# Mutating a minibinder against an SMI1/KNR4 family protein

The target is an SMI1/KNR4 family protein from Actinomycetes.

Target sequence: MDRLIAAASPPLSDADPTFDVPGADGLSALLARKNGFYAFESALHVYPAAPVGVPGRSLAEWNAPDLWKAAYGELAPVGICFAEDIFGGQFVLAVDGTVDRFDHETGRQTRAATSVAEWVALVLADYNYQTGYSAGHEWQIAHGALRVGHRLTARIPFVVGGEFAAGNLVEVDAAAAMNYWGGFARRVAGVPDGAELSWDVSVVDTLTSPRTVSG

Starting binder: MTEIETYTFRVSRSGAQDLLVIVERSDDEVEYRFDPADDPDSKPLVVVEVSMGEVFRLRIRSSDDRLSKSLALSIIKKIRYNRRDDGEDIEVVD

Predicted starting complex, target first:
């Protein structure tokens, strides 16, 4: 835990990080050390336990049922989404204190770690795969630092062979991206065997906000 | 004059049968075929077909419940992450 905290940004909130939900002891301990942060050049985002309106959203805002989870329908993650990789993949705290990974493109939720402490060790040991660091680094060299509350959204989904490369990535507000992926995930899950699904990948380009000219 | 490139990946899974994932790619199309590694003459477990024209088109056929659609898609993501466009055989560990 100390090595992640040392590598992280300043805390995203000074608020009291304590919250009373089942299984939250490990997460509360992490947030007590640093209440929300970015790490690995914005590739990892840990949400702060904070009042509504904090830049990049609070943990409570991010988990509100209508922000983006409704777009996933039956595929919505079960638990508290407390952190995310650069693409919008979620790390989810379960009621028993275990940590799952939620694939934003498919809604698949699988065990990642048996505790938040083990999750921290996993991320430190395997940060490139767990956070998407290399693709995020490449994109930010080309386009500048990723904006607060934004993630990199693939034009061609990774699950169908899209490249982990800057040319396939668009900066999108994190919630807008998840609403988009919820639609995709539901379409794929619902497509009948052997039927054709058509998906307009240009929609991703309409989700981004203009950037301020850098330089 | 479309050339078809074929790549084969061996995928290892904890507690499950190994898979052969055969990727056939042309200019605008790719097919991912998931075969049981120990019975390559059997029907594929899953076939994923992608067409990348002006709109993305996807077709998934699943003939067997030993490999779900969502797991097959997650394996494609792992192969893509590790291989990019390499035609060499690789082992992918769950």
């Amino acid at each position: 835990m100390d090595r992640l905290i040392a590598a992280a940004s300043p805390p995203l909130s000074d608020a009291d990080p304590t919250f009373d939900v089942p299984g939250a002891d490990g997460l509360s301990a992490l947030l007590a050390r640093k209440n929300g942060f970015y790490a690995f050049e914005s590739a990892l985002h840990v949400y702060p336990a904070a009042p509504v309106g904090v830049p990049g959203r609070s943990l409570a805002e991010w988990n509100a049922p209508d922000l983006w989870k409704a777009a996933y329908g039956e595929l919505a993650p079960v638990g508290i989404c407390f952190a995310e990789d650069i693409f919008g993949g979620q790390f989810v705290l379960a009621v028993d204190g275990t940590v799952d990974r939620f694939d934003h493109e498919t809604g698949r939720q699988t065990r990642a770690a048996t505790s938040v402490a083990e999750w921290v060790a996993l991320v430190l040991a395997d940060y490139n795969y767990q956070t998407g660091y290399s693709a995020g680094h490449e994109w930010q060299i080309a386009h500048g630092a990723l904006r607060v509350g934004h993630r990199l959204t693939a034009r061609i989904p990774f699950v169908v062979g899209g490249e982990f490369a800057a040319g396939n990535l668009v900066e999108v507000d994190a919630a807008a991206a998840m609403n988009y992926w919820g639609g995709f995930a539901r379409r794929v899950a619902g497509v009948p065997d052997g039927a054709e699904l058509s998906w307009d990948v240009s929609v991703v380009d309409t989700l981004t906000s203009p950037r301020t000219v850098s330089g | 004059m479309t050339e078809i490139e074929t790549y084969t990946f061996r995928v290892s899974r904890s507690g499950a049968q190994d898979l052969l994932v055969i990727v056939e790619r042309s200019d605008d199309e790719v097919e991912y075929r998931f075969d049981p590694a120990d019975d390559p003459d059997s029907k594929p477990l899953v076939v994923v077909e992608v067409s990348m024209g002006e709109v993305f088109r996807l077709r998934i056929r699943s003939s067997d419940d030993r490999l779900s659609k969502s797991l097959a898609l997650s394996i494609i993501k792992k192969i893509r992450y590790n291989r990019r466009d390499d035609g060499e055989d690789i082992e992918v560990v769950d």

Every structure and effect described here comes from a computer model's prediction of the interface, and none has been measured.

## The binder's pairing strand and helix

Trial 1 makes four mutations in the binder: R to Q at position 59, I to L at 60, L to F at 73 and R to I at 84. The predicted effect is strongly negative. On the strand, Q59 loses arginine's salt bridge to target E196 and its hydrogen bond to the target's G194 backbone. On the helix, I84 drops a hydrogen bond to target F164. Binder F73 newly reaches target V188, but the lost polar contacts may count for more.

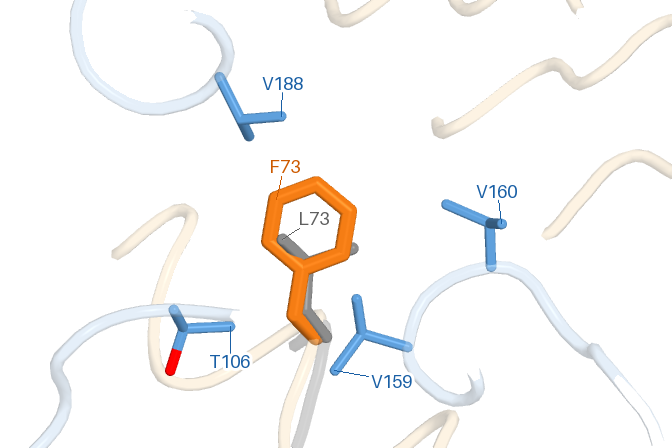
L to F at position 73, with the old side chain gray, the new one orange and target T106, V159, V160 and V188 blue. Throughout, dashed lines are the polar contacts of just the one model drawn; the text counts only contacts that most of the models share.

Trial 2 returns to the starting binder and changes L to D at position 71 and K to Q at 78, a pair computed to be favorable. Where leucine only rested against target R108, aspartate forms a salt bridge, and binder S74 replaces S70 as that arginine's hydrogen bond partner. Position 78 only grazes target Y129 either way, so the new charge pair is the likelier cause. This design becomes the running best.

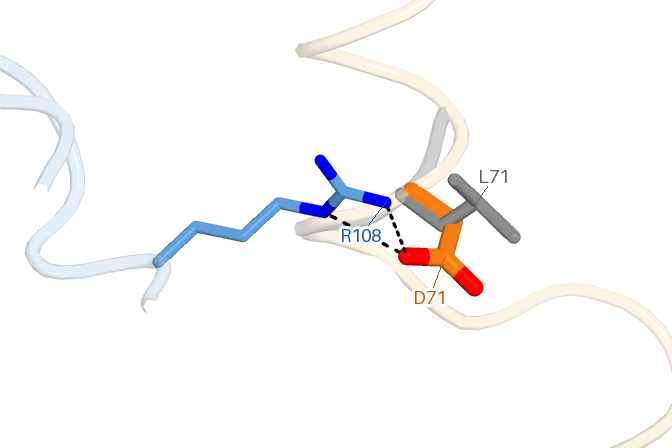
L to D at position 71, beside target R108.

Trial 3 tries I to V at position 60 and I to P at 76, and the result is computed to be very unfavorable. Binder V60 keeps its backbone hydrogen bond to target G194. P76, however, gives up most of isoleucine's contact with target V159 and V160. Proline also lacks the amide hydrogen that a helix relies on, so it may disturb its neighbors.

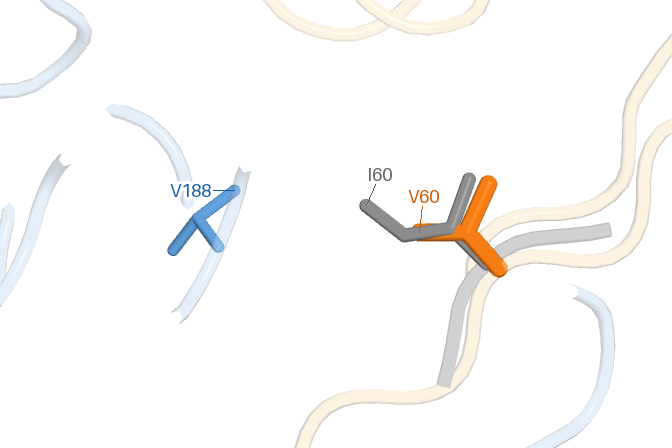
I to V at position 60, with target V188.

Trial 4 combines V to K at position 55, S to Y at 70, Q to Y at 78 and D to Y at 94. The predicted effect is neutral, and the mutations are not kept. Binder Y70 settles against target T106 and R108, while position 94 loses a salt bridge to R108 and position 55 leaves target D200. Gains and losses may cancel.

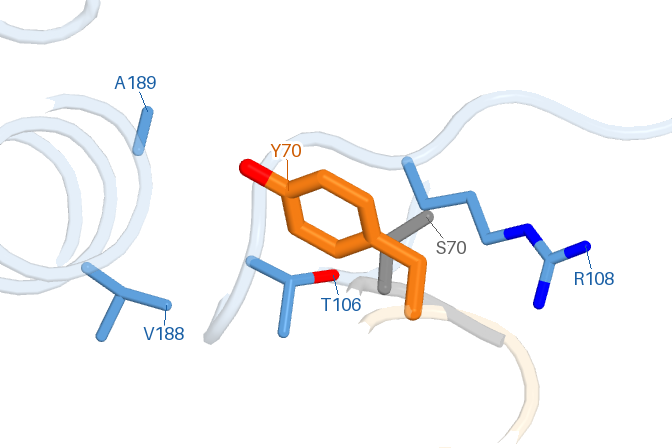
S to Y at position 70, with target T106, R108, V188 and A189.

In trial 5, R to Q at position 59 and L to V at 73 have a large negative predicted effect. Binder V73 still touches target V159, and Q59 this time holds the hydrogen bond to target G194. Neutral glutamine cannot keep the salt bridge to target E196, a plausible cause, though binder K69 also loses hydrogen bonds to the target backbone at V188 and A189.

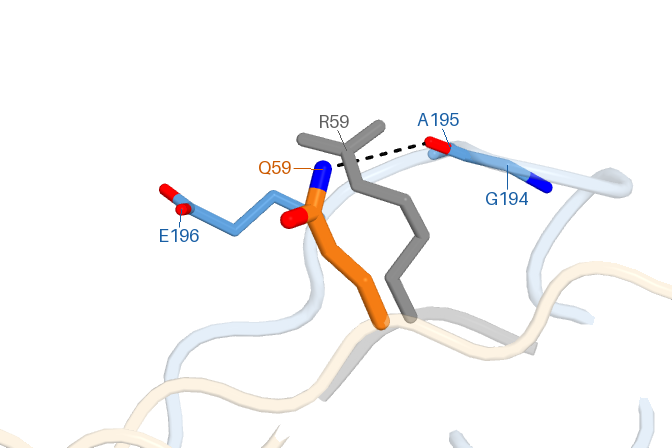
R to Q at position 59, with target G194, A195 and E196.

Trial 6 changes L to V at position 58, R to P at 59, I to D at 60 and D to F at 94. The set is computed to be highly unfavorable. The binder can no longer be placed reliably, so its new contacts are unknown. In the running best, binder L58 and I60 pair backbone to backbone with target L197 and G194, and a proline between them could well distort that pairing.

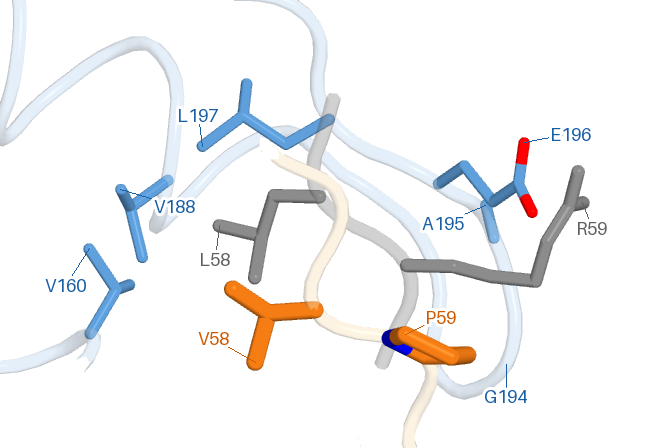
L to V at position 58 and R to P at 59, with target V160, V188 and G194 through L197.

## Around the target's F158 to F164 loop

Trial 7 brings E to A at position 54, R to G at 59, I to V at 76 and K to L at 77, with a strongly negative predicted effect. The salt bridges from binder R59 to target E196 and from binder K77 to target D103 disappear, and the shorter V76 no longer reaches target V160. A new backbone hydrogen bond from binder A54 to target V201 apparently cannot compensate.

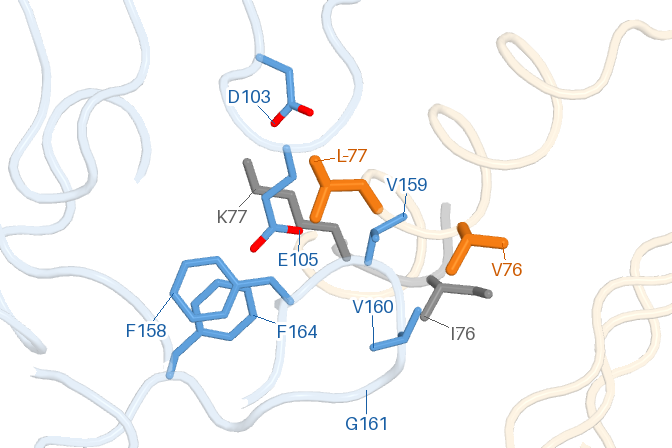
K to L at position 77 and I to V at 76, with target D103, E105, F158 through G161 and F164.

Trial 8 pairs I to F at position 76 with K to L at 77 and is computed to be unfavorable. Binder F76 touches target V159 and G161 but misses V160, while L77 loses target D103 and F164. Farther along the helix, Y81 loses its hydrogen bonds to target N128 and Y129. The target loop is largely hydrophobic, yet shape may matter more here than added hydrophobicity.

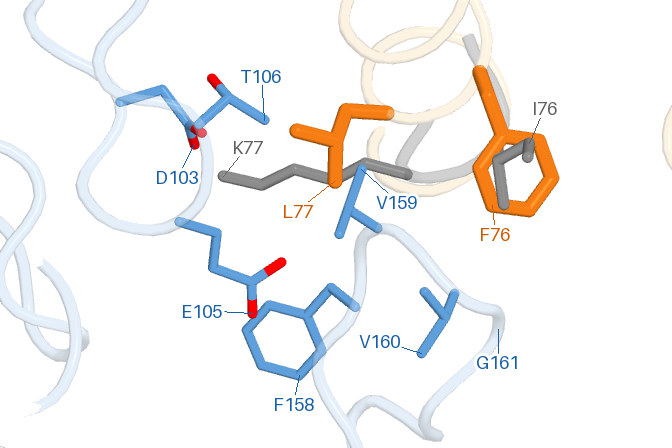
K to L at position 77 and I to F at 76, with target D103, E105, T106 and F158 through G161.

For trial 9, L to Q at position 73 and R to D at 80, the predicted effect is negative. Binder Q73 stays against target V159. R80 had lain along target G161 and F164 and donated a hydrogen bond to the G161 backbone. Aspartate, short and unable to donate that bond, hardly reaches the loop, which probably contributes.

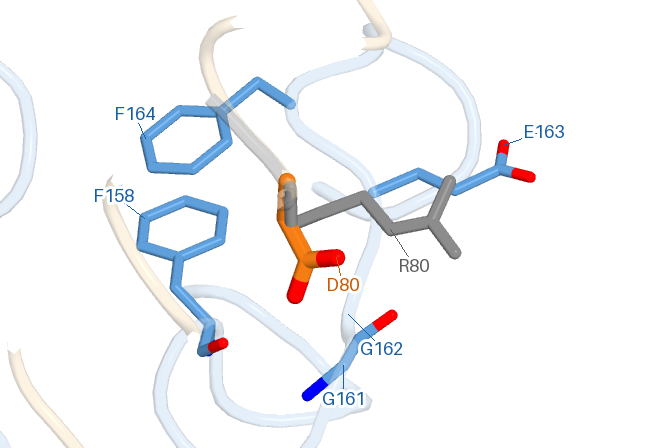
R to D at position 80, with target F158 and G161 through F164.

Trial 10 makes L to I at position 58, R to F at 61, L to F at 73 and I to G at 76. Together they are computed to be very unfavorable. Binder I58 and F73 add hydrophobic contacts, including target F184 and V188 respectively. But G76 has no side chain to cover target V159 and V160, and glycine tends to loosen helices. Binder R59, though unchanged, also loses its salt bridge to target E196.

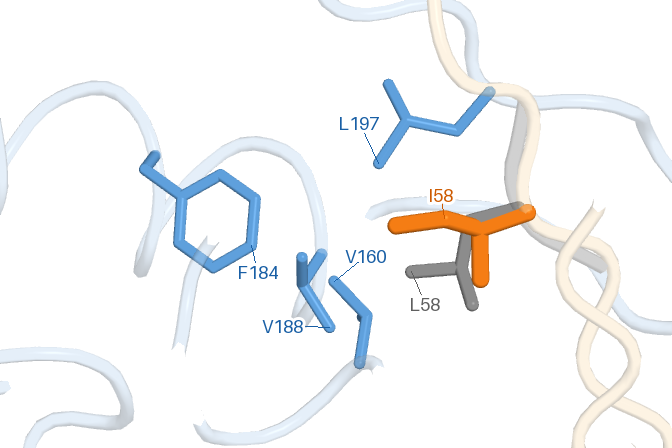
L to I at position 58, with target V160, F184, V188 and L197.

Trial 11 makes F to L at position 56, S to T at 70, K to R at 77 and R to Q at 80. The predicted effect is positive. Binder L56 trades target F184 for V160 and keeps its backbone pairing with target W199. Q80 hydrogen bonds to the target backbone at both G161 and G162, and binder R84 gains a salt bridge to target E138.

These gains may outweigh an apparent cost at binder R77, which loses the salt bridge to target D103 and sits near the target's positively charged R101. No single mutation can take the credit, and all four pass into the new running best.

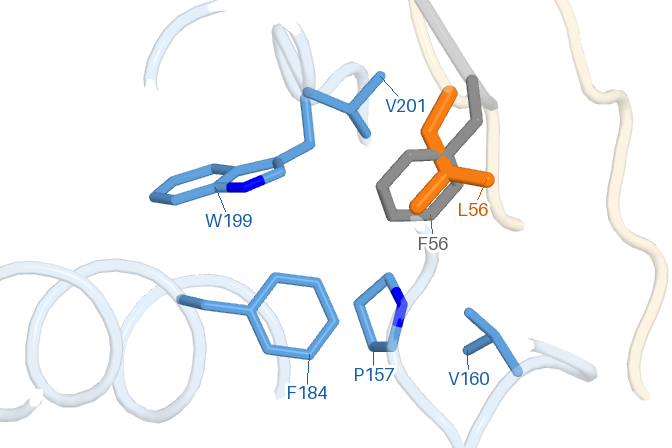
F to L at position 56, with target P157, V160, F184, W199 and V201.

## Side chains along the pairing strand

Trial 12 tests R to K at position 57 and I to V at 75. The prediction is essentially unchanged, so the running best stays. Binder K57 still lies against target E196 but forms no salt bridge, and position 75 has no lasting target contact. The bridge from position 57 therefore looks dispensable, perhaps because binder R59 still pairs with the same glutamate.

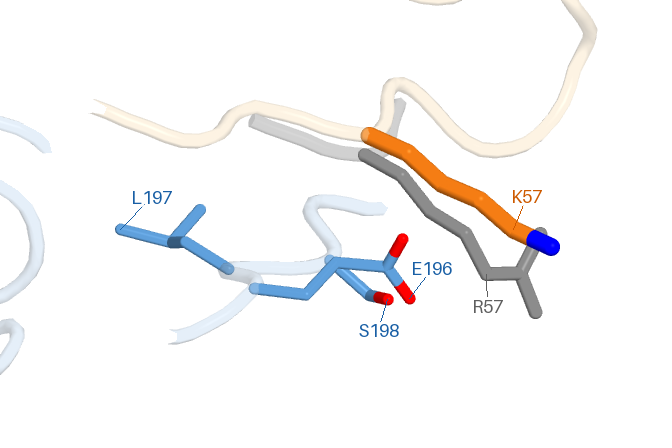
R to K at position 57, with target E196, L197 and S198.

Trial 13 introduces Y to Q at position 32, E to F at 54, L to Q at 58 and R to K at 61, and the predicted effect is sharply negative. The modelled complex is too uncertain to read contacts from. Polar glutamine may be a poor substitute for binder L58 against target V160, or losing Y32 may unsettle the binder's own fold.

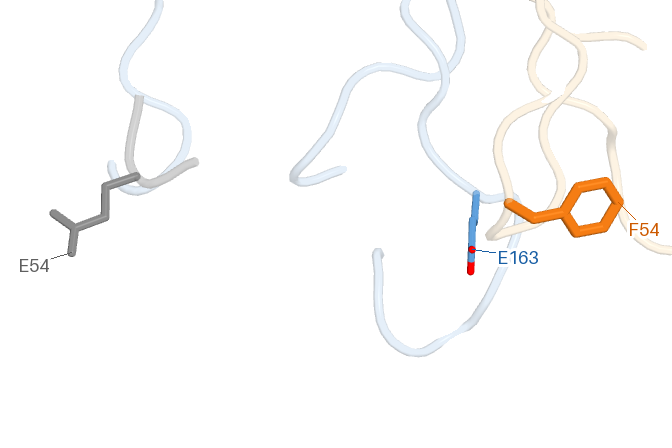
E to F at position 54, with target E163, shown with the variant laid onto the earlier design's pose.

## Polar contacts along the helix

In trial 14, D to K at position 71 and L to P at 73 are computed to be unfavorable. Lysine replaces the salt bridge to target R108 with two neighboring positive charges. Binder P73 keeps target V159, loses target T106 and may strain the helix. The result fits a preference for an acid at 71, although the proline could also explain it.

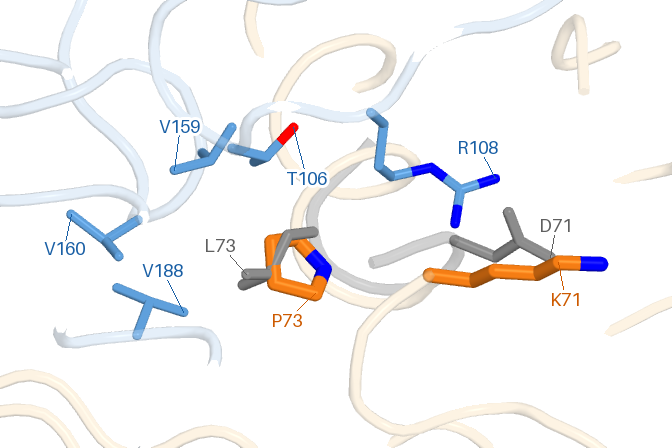
L to P at position 73 and D to K at 71, with target T106, R108, V159, V160 and V188.

Trial 15 changes S to E at position 74, Q to E at 80, Y to F at 81 and R to K at 83. The computed effect is negligible, and none is kept. Binder positions 74, 80 and 81 lose their hydrogen bonds, and E74 comes near the acidic target D103. Still, E74 stays against target R108, E80 against target G161 and F164, and F81 against target Y129 and F164. That preserved packing may be enough.

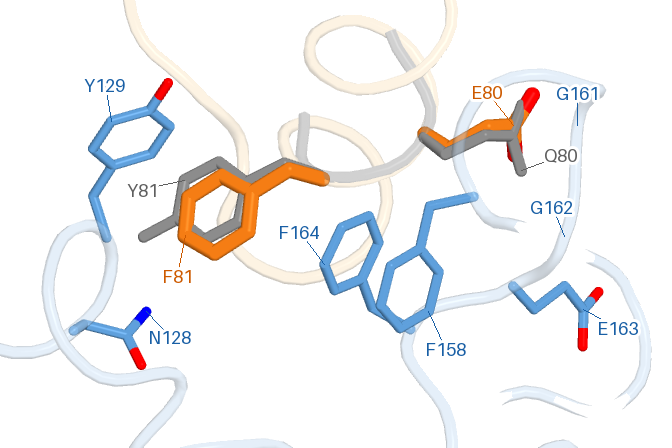
Q to E at position 80 and Y to F at 81, with target N128, Y129, F158 and G161 through F164.

## The rim and outer surface

Trial 16, S to K at position 12 and D to N at 85, is computed to be neutral and is not carried forward. Position 12 makes no lasting contact with the target. Binder N85 loses aspartate's hydrogen bond to target N128, suggesting that this bond adds little.

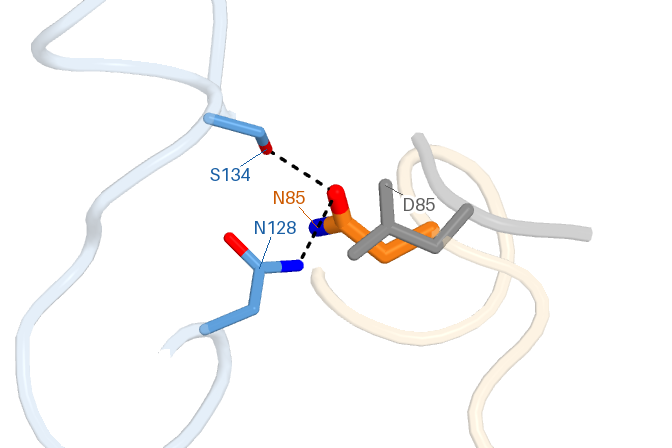
D to N at position 85, with target N128 and S134.

Trial 17 makes S to G at position 42 and E to F at 91, with no appreciable predicted effect. Neither position engages the target before or after, which probably explains the result. The running best stands.

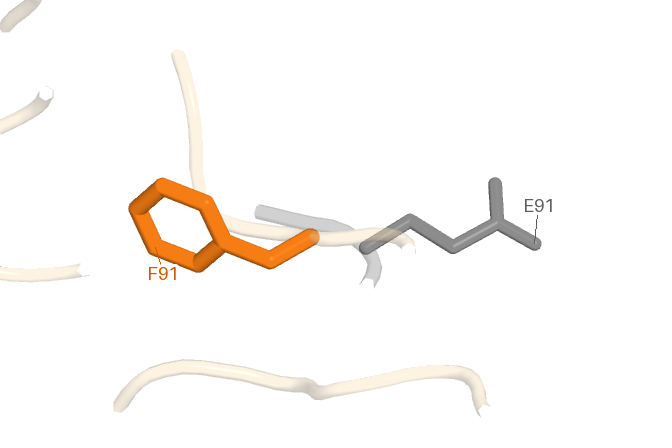
E to F at position 91, with the old binder laid onto the new pose and no target residue close enough to draw.

## The whole interface

The best design overall comes from trial 11. It carries D71 and Q78 from trial 2 along with L56, T70, R77 and Q80, and its interface is predicted with confidence.

Final binder: MTEIETYTFRVSRSGAQDLLVIVERSDDEVEYRFDPADDPDSKPLVVVEVSMGEVLRLRIRSSDDRLSKTDALSIIRQIQYNRRDDGEDIEVVD

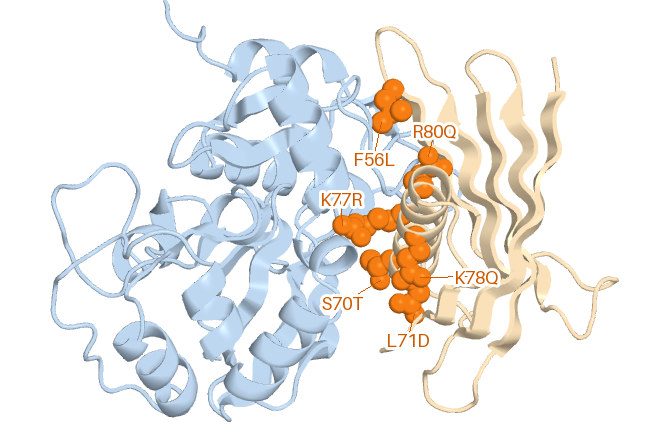
The final complex, with the target pale blue, the binder pale orange and side chains that differ from the start as orange spheres.

Every trial changes several residues, so lessons about single positions are inferences. The predictions favor a binder strand whose backbone at 56, 58 and 60 pairs with target W199, L197 and G194. They favor hydrophobic side chains at 56 and 58, both leucine here, against target V160, and arginine at 59 to meet target E196. Every variant that replaces R59 is computed to be very unfavorable.

On the binder's helix, the predictions favor aspartate at 71 opposite target R108, leucine at 73 against target V159, and isoleucine at 76 covering target V159 and V160. Position 77 appears to suit a long lysine or arginine lying along the target loop. Position 80 seems to need enough length to reach target G161 and F164, and either tyrosine or phenylalanine serves at 81.

The predictions weigh against proline in the pairing strand or helix, glycine at 76, a polar residue at 58, a positive charge at 71, leucine at 77 and a short acid at 80.